Biochemist: The target is a bacterial DUF4440 domain-containing protein: MTRASCEPARTTDPDLVAIRDELASREPVFHRPEWGTTRADFDRMLAGCFWETGASGRRYSRAFVLDELERRYASPPLDDDWESCDFHCQRLADDLYLLTYSLRQGARETRRSTIWQRAGSEWKIVFHQGTIVQDA

The starting binder is a nanobody, numbered sequentially along its chain: QVQLVESGGGLVQAGGSLRLSCAASGSSISDLPMGWYRQAPGKQREVVATSPISGRTKYADSVKGRFTISRDNDKNTVDLQMNNLKPEDTADYYCRALKIDGALVALDYWGQGTQVTVSS

Modelled complex:
């Protein structure tokens, strides 16, 4: 049995394709300065209960994330190679969506899960987790 | 934990050459976008050269054609060859690596720096 035979069949519900594509345009959030680069921008983008787990397994509070974003945009830029693919969107409840995708940076691949909340005309991140893809 | 240690700085006369080396530990450089930066006294830190994991290296206009960034995966180093040095290249030079971790947080690693002084 190959690893491919255990893979889920992941098809986004046709009713969710527009939402999937909109959310995909916001991800990976780290690389999307067109959606905002200031502390105020990120404060609007994050739900009050937001926190995240990085691919390293480290956990980051909302306050820490906002402080780090300010530091990042005060620092000199570093060009990155990245590619995202394999987006899937699932509705968890009214105005609450799970977006999953793969993110590659060179040979490093991670799977990303982001819970997005629609708040009126805005989108807010409730939770994010990355996982490093490793060989079995 | 990724650690970066720069070496190769020193005093050199204008027109001379130096090679800086950044030795990485705790991760393979093949997994890290990396770059060289510099900071002259009283100035903001600026990018000198960047080397993505794949794709093309990039250089600040002020050093293009004179500096070359390169990787040595066997030694796990990222080097900066600096030719035709000018007094305005005088600065502390820093190696940097970045690893995306969360949606909004990266692990950002800097070396402690190596000083380059170019005398006229």

Where does it sit?

Structural biologist: Its CDR3 lies against the target's strands, between a loop carrying F30 and a helix running through V65 and R72. CDR1, CDR2 and the framework meet the target's loop from P76 to D81. Every structure and effect here comes from comparing computed models, and none is measured. Each step is judged against the reference, the best design so far.

Biochemist: Step one is R96W, I100L and A106Y in CDR3. R96 hydrogen-bonds to the backbone of target P76 and rests on L78, I100 touches target F30, H31 and Q105, and A106 touches F30. What do the swaps do to binding?

Structural biologist: They are predicted to weaken it. Y106 reaches target H31 and R72, but L100 keeps only a backbone bond to R108, and W96 hardly meets L78. Binder Y37 also loses target P76 and P77. Letting go of that loop probably outweighs the tyrosine's gains.

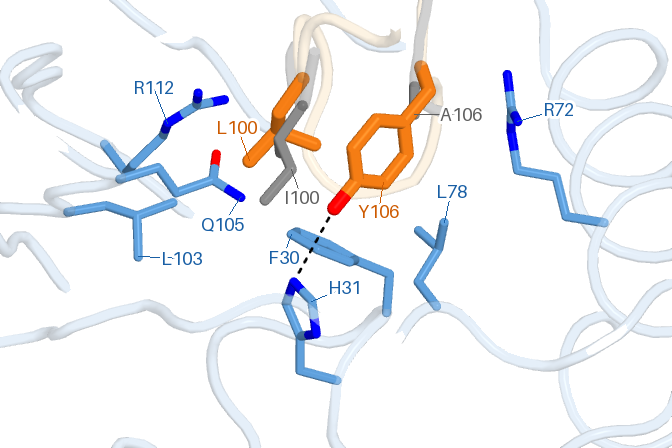
I100L and A106Y near target F30, H31, R72 and Q105, with old side chains gray, new ones orange and target residues blue. Only one of the repeated predictions is pictured each time, with dashes for its possible hydrogen bonds; the discussion ignores those that don't recur across predictions.

Biochemist: Next, G55S in CDR2 and L98I in CDR3. G55 only grazes target D81, while L98 lies against target F30 and L78. Is the variant predicted to strengthen or weaken binding?

Structural biologist: Neither; predicted binding stays about the same, and the reference stands. S55 remains peripheral, and I98 keeps L78 but loses F30, a contact that seems dispensable.

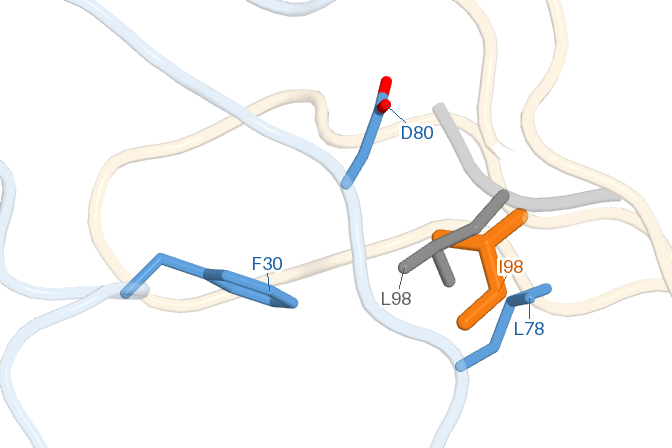
L98I with target F30, L78 and D80.

Biochemist: Now D101T and A103H in CDR3. D101 hydrogen-bonds to target A55, S56, Y60 and R112. A103 bonds through its backbone to target F30 and E52, and touches H128. Would this variant outcompete the reference?

Structural biologist: No, it would plausibly lose by a wide margin. No reliable bound structure emerges, so I can't describe new contacts. Threonine lacks aspartate's charge and reach, and histidine may crowd a spot that holds alanine. Either could be responsible.

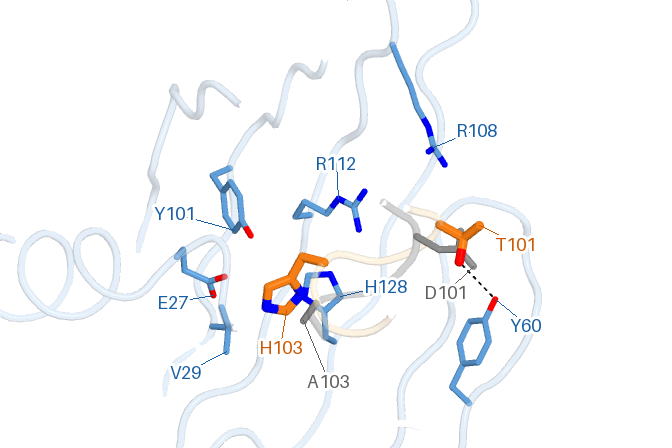
D101T and A103H with target V29, Y60, R112 and H128.

Biochemist: Take P33K in CDR1 with D101I. P33 leans on target D80, and D101 has that same polar network. Does the binder hold on any differently?

Structural biologist: Yes, its predicted hold is far weaker, again without a trustworthy placement. Isoleucine's side chain cannot hydrogen-bond. Both variants lacking D101 fare badly, which suggests it is an anchor, though neither changes it alone.

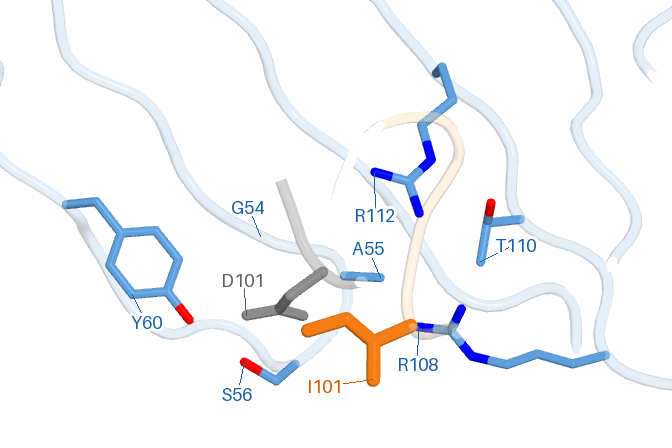
D101I near target A55, S56, Y60 and R112, with the variant laid onto the earlier design's pose.

Biochemist: Assume L104I and D108G are introduced in CDR3. L104 nestles among target V29, L46, F50, V65 and L69, with a backbone bond to E52. D108 forms a salt bridge with target R71. Is binding predicted to drop?

Structural biologist: Yes, it is. I104 stays in a hydrophobic patch but gives up target V29, L46 and E52, touching F30 and bonding to R72 instead. G108 makes no lasting contact, and binder Y37 and R96 lose their bonds to the P76 loop. Branching near the backbone may reseat CDR3, though the missing salt bridge could matter too.

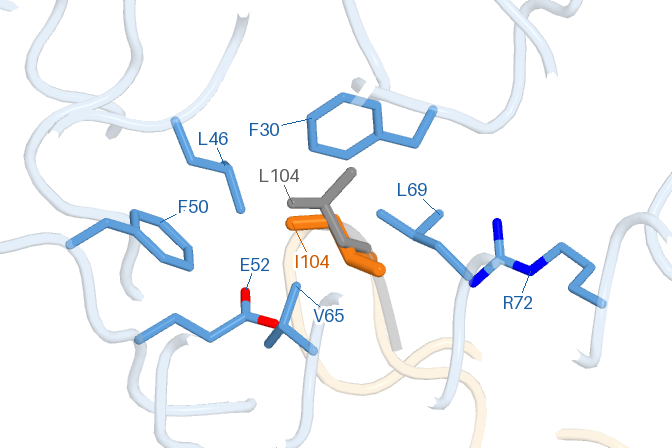
L104I among target F30, L46, F50, E52, V65, L69 and R72.

Biochemist: What about G35F in CDR1 and I53T in CDR2? G35 just brushes target L78, and I53 rests on target Q105 and G106. Would they make the binder better?

Structural biologist: Probably not; it looks worse in the prediction. F35 settles against L78, and T53 adds bonds to the backbone of target D81 and G106. Yet binder Y37 and R96 again lose their bonds to the P76 loop, which the bulky ring may nudge away.

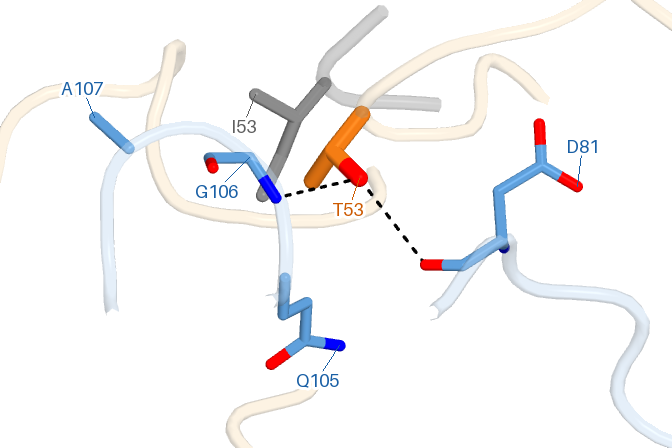
I53T with target D81, Q105, G106 and A107.

Biochemist: Then P33V and A103S. P33 touches target D80, and A103 meets target F30, E52 and H128. What happens to binding?

Structural biologist: It is predicted to strengthen greatly, and this becomes the reference. V33 adds target L78, while S103 leaves alanine's partners for target Y60. Binder Y37 now bonds to the backbone of target P76 and L78, and K58 switches its salt bridge from target D79 to D81. The interface seems to settle differently around that loop, but I can't separate the two swaps.

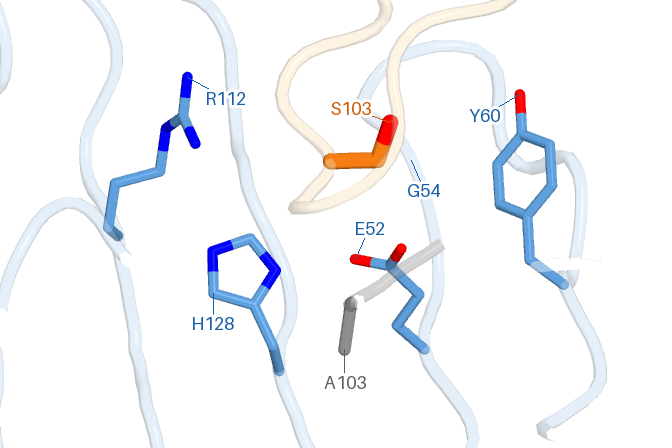
A103S with target E52, Y60, R112 and H128, with the old binder laid onto the new pose.

Biochemist: On that reference come S54R in CDR2 and D108L. S54 skims target D81 and G106, and D108 now has a backbone bond to target E68. Is binding predicted to be stronger or weaker?

Structural biologist: Weaker, so neither is kept. R54 touches target A107, and L108 keeps the E68 bond while adding R71 and R72. However, binder V33 and Y37 lose contacts with target L78, and R96 loses its bond to R72. Leucine also offers no negative charge to those arginines, which may contribute.

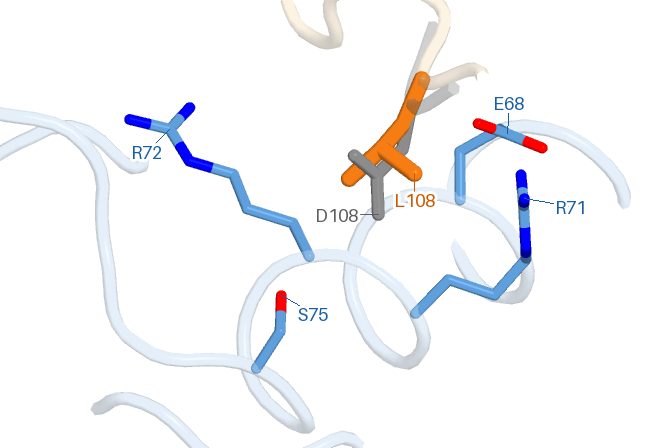
D108L beside target E68, R71, R72 and S75.

Biochemist: Consider R56H in CDR2 with D108W. R56 has only a glancing contact with target D81, and D108 bonds to E68. Would this outcompete the reference?

Structural biologist: No, it is expected to lose badly. H56 has no stable partner. W108 leaves E68 for target L78, while binder Y37 loses its bond to L78 and L98 its packing there. The large ring may displace the residues already holding that leucine.

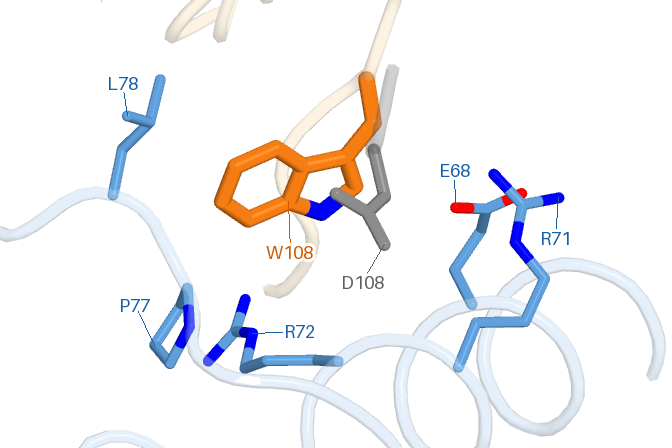
D108W with target E68, R71, R72, P77 and L78.

Biochemist: Next are M34V in CDR1, P52S in CDR2 and I100F. M34 is at the fringe of target L78, P52 grazes D79 to D81, and I100 now has just its backbone bond to target R108. Does the hold change?

Structural biologist: Yes, the model has it holding better, and all three carry forward. V34 stays marginal. S52 touches target D79 and hydrogen-bonds to D81, and binder K58 returns to D79. F100 keeps the R108 bond and lies against target H31 and Q105. A hydroxyl suits the acidic loop and a flat ring suits histidine, so either may help.

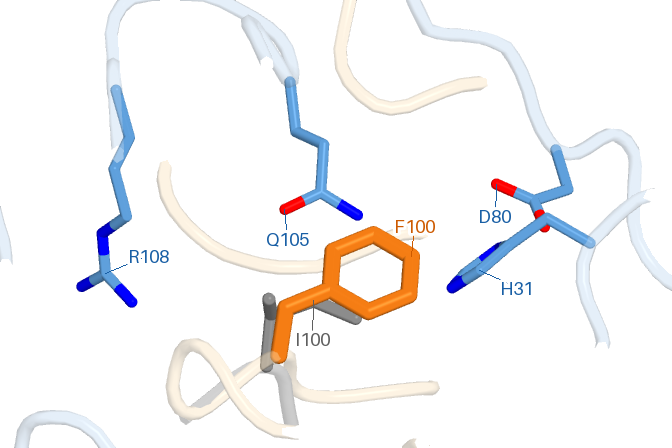
I100F with target H31, D80, Q105 and R108.

Biochemist: Suppose we introduce G102E and L104G in CDR3. G102 pairs backbone to backbone with target G130. L104 now contacts target V29, F30, F50, E52, I125 and H128. Is binding predicted to drop?

Structural biologist: Yes, steeply. E102 gains a salt bridge with target R108 but loses G130. G104 has only a backbone bond to target R72, and binder V105 loses its bond to E52. A new charge pair apparently cannot replace the hydrophobic packing and backbone pairing.

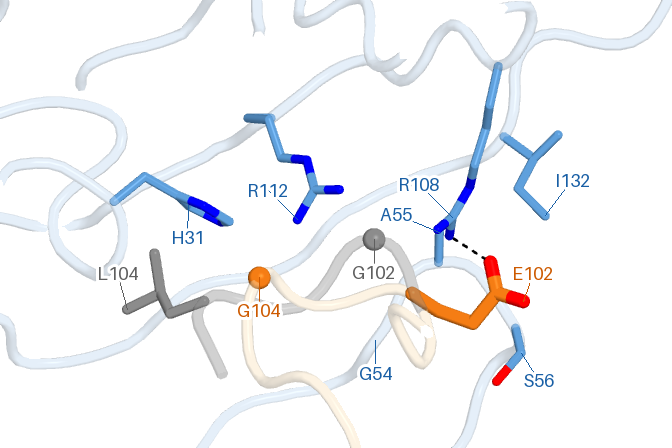
G102E and L104G with target H31, G54, A55, R108 and R112.

Biochemist: Now V33P, restoring the proline, and G102T. V33 rests on target L78, and G102 pairs with G130. Would that improve the binder?

Structural biologist: Probably not; the prediction is much worse. P33 touches target L78 and D80. T102 hydrogen-bonds to target E52, R112 and H128, but the G130 pairing goes, as do backbone bonds from binder S103 and L104. Even a modest side chain may stop the loop lying close to the strands, though the proline could share the blame.

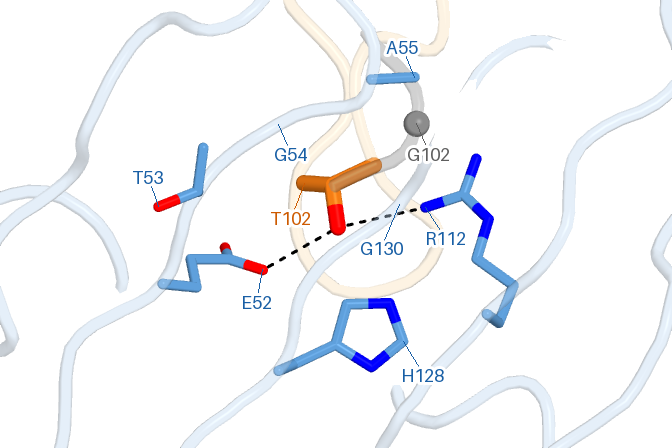
G102T with target E52, R112, H128 and G130.

Biochemist: Then K99R and A106G in CDR3. K99 has no consistent target partner, and A106 scarcely reaches target E68 and R72. What do they do to binding?

Structural biologist: They are predicted to strengthen it, giving a new reference. Neither gains a contact, so the swapped residues' own contacts don't explain it. Nearby, binder G102 adds a backbone bond to target R112, and L104 gains P28 and H31 while losing F50. Glycine's flexibility may let CDR3 settle, but that is a guess.

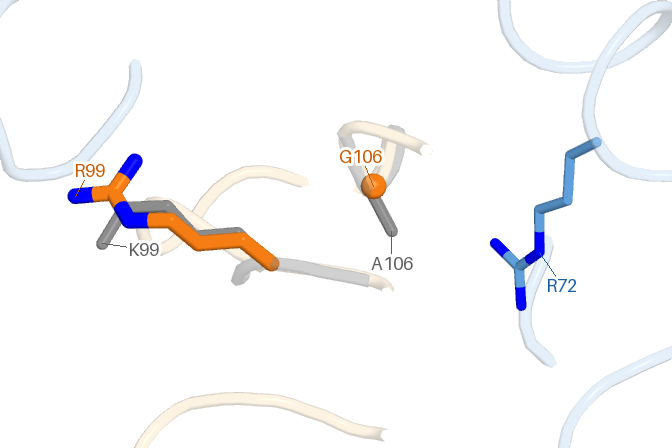
A106G and K99R with target R72.

Biochemist: Take K58N in CDR2, with G102Y and L107N in CDR3. K58 has its salt bridge with target D79, G102 bonds to target R112 and G130, and L107 lies on target F64 and E68. Is the prediction stronger or weaker binding?

Structural biologist: Far weaker. N58 makes only a hydrogen bond to D79, and N107 hardly touches the helix. Y102 reaches target A55, R108 and T110 but loses G130, while binder S103 and V105 lose backbone bonds. Lost charge, lost packing and crowding at 102 could all contribute.

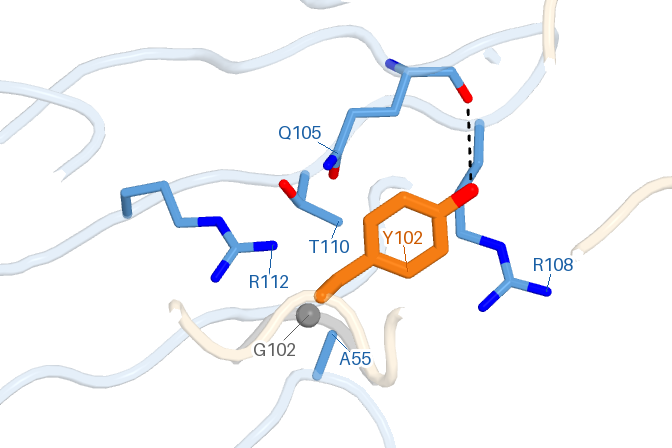
G102Y with target A55, R108, T110 and R112.

Biochemist: And G102N with L104Y? G102 has those same bonds. L104 sits against target P28, V29, F30 and H128, with backbone bonds to H31 and E52. Would this outcompete the reference?

Structural biologist: No, it would plausibly fall far behind. Y104 keeps most of leucine's contacts and adds a bond to target E27. N102 turns to target A55, S56 and R108, abandoning R112 and G130. Every replacement of G102 loses the G130 pairing, which suggests there is no room for a side chain, although each comes with other swaps.

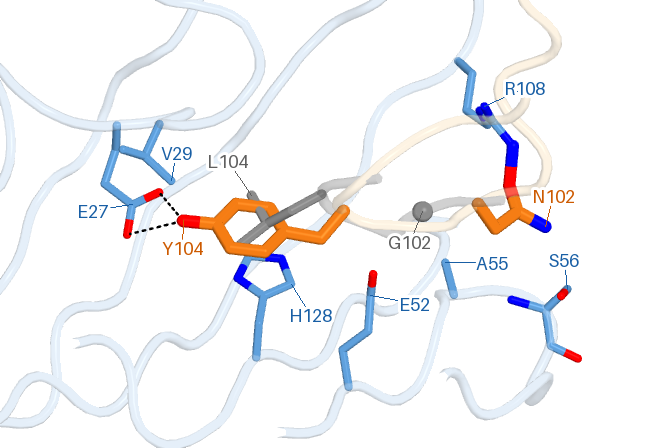
L104Y and G102N with target E27, V29, E52, A55, S56 and R108.

Biochemist: Which design comes out best overall?

Structural biologist: The reference from step thirteen, carrying P33V, M34V, P52S, K99R, I100F, A103S and A106G. Its modelled interface is confident, and it is predicted to bind far better than the start. Its sequence is: QVQLVESGGGLVQAGGSLRLSCAASGSSISDLVVGWYRQAPGKQREVVATSSISGRTKYADSVKGRFTISRDNDKNTVDLQMNNLKPEDTADYYCRALRFDGSLVGLDYWGQGTQVTVSS

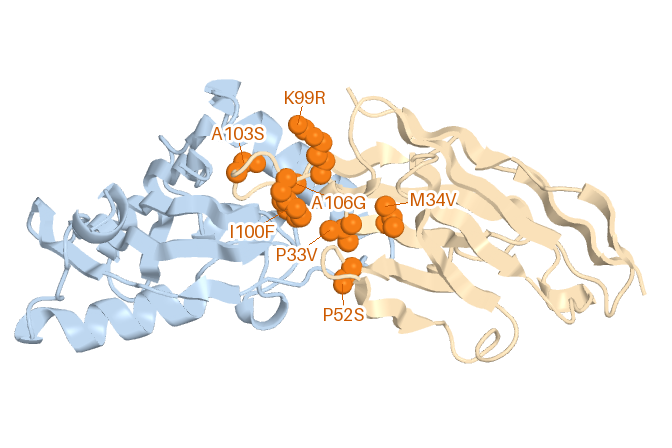
The whole final complex, with the target pale blue, the binder pale orange and side chains that differ from the start as orange spheres.

Biochemist: So what does this target want from a binder?

Structural biologist: The predictions favor a CDR3 lying close against the strands. That means aspartate at 101 for target A55, S56 and Y60, glycine at 102 to pair with G130, and a small residue, serine here, at 103. Hydrophobic side chains flank them: F100 on target H31, L104 by V29 and F30, and V105 and L107 along the helix.

They also favor a firm hold on the target's P76 to D81 loop. Binder Y37 and R96 bond to its backbone, V33 and T50 help cover L78, and polar S52 and S54 and basic R56 and K58 meet its aspartates.

They argue against replacing D101, G102, L104 or D108, and against crowding target L78 with large rings, though all of this rests on combined swaps. Above all, a new side-chain contact seems a poor trade when it costs the backbone bonds that seat the binder.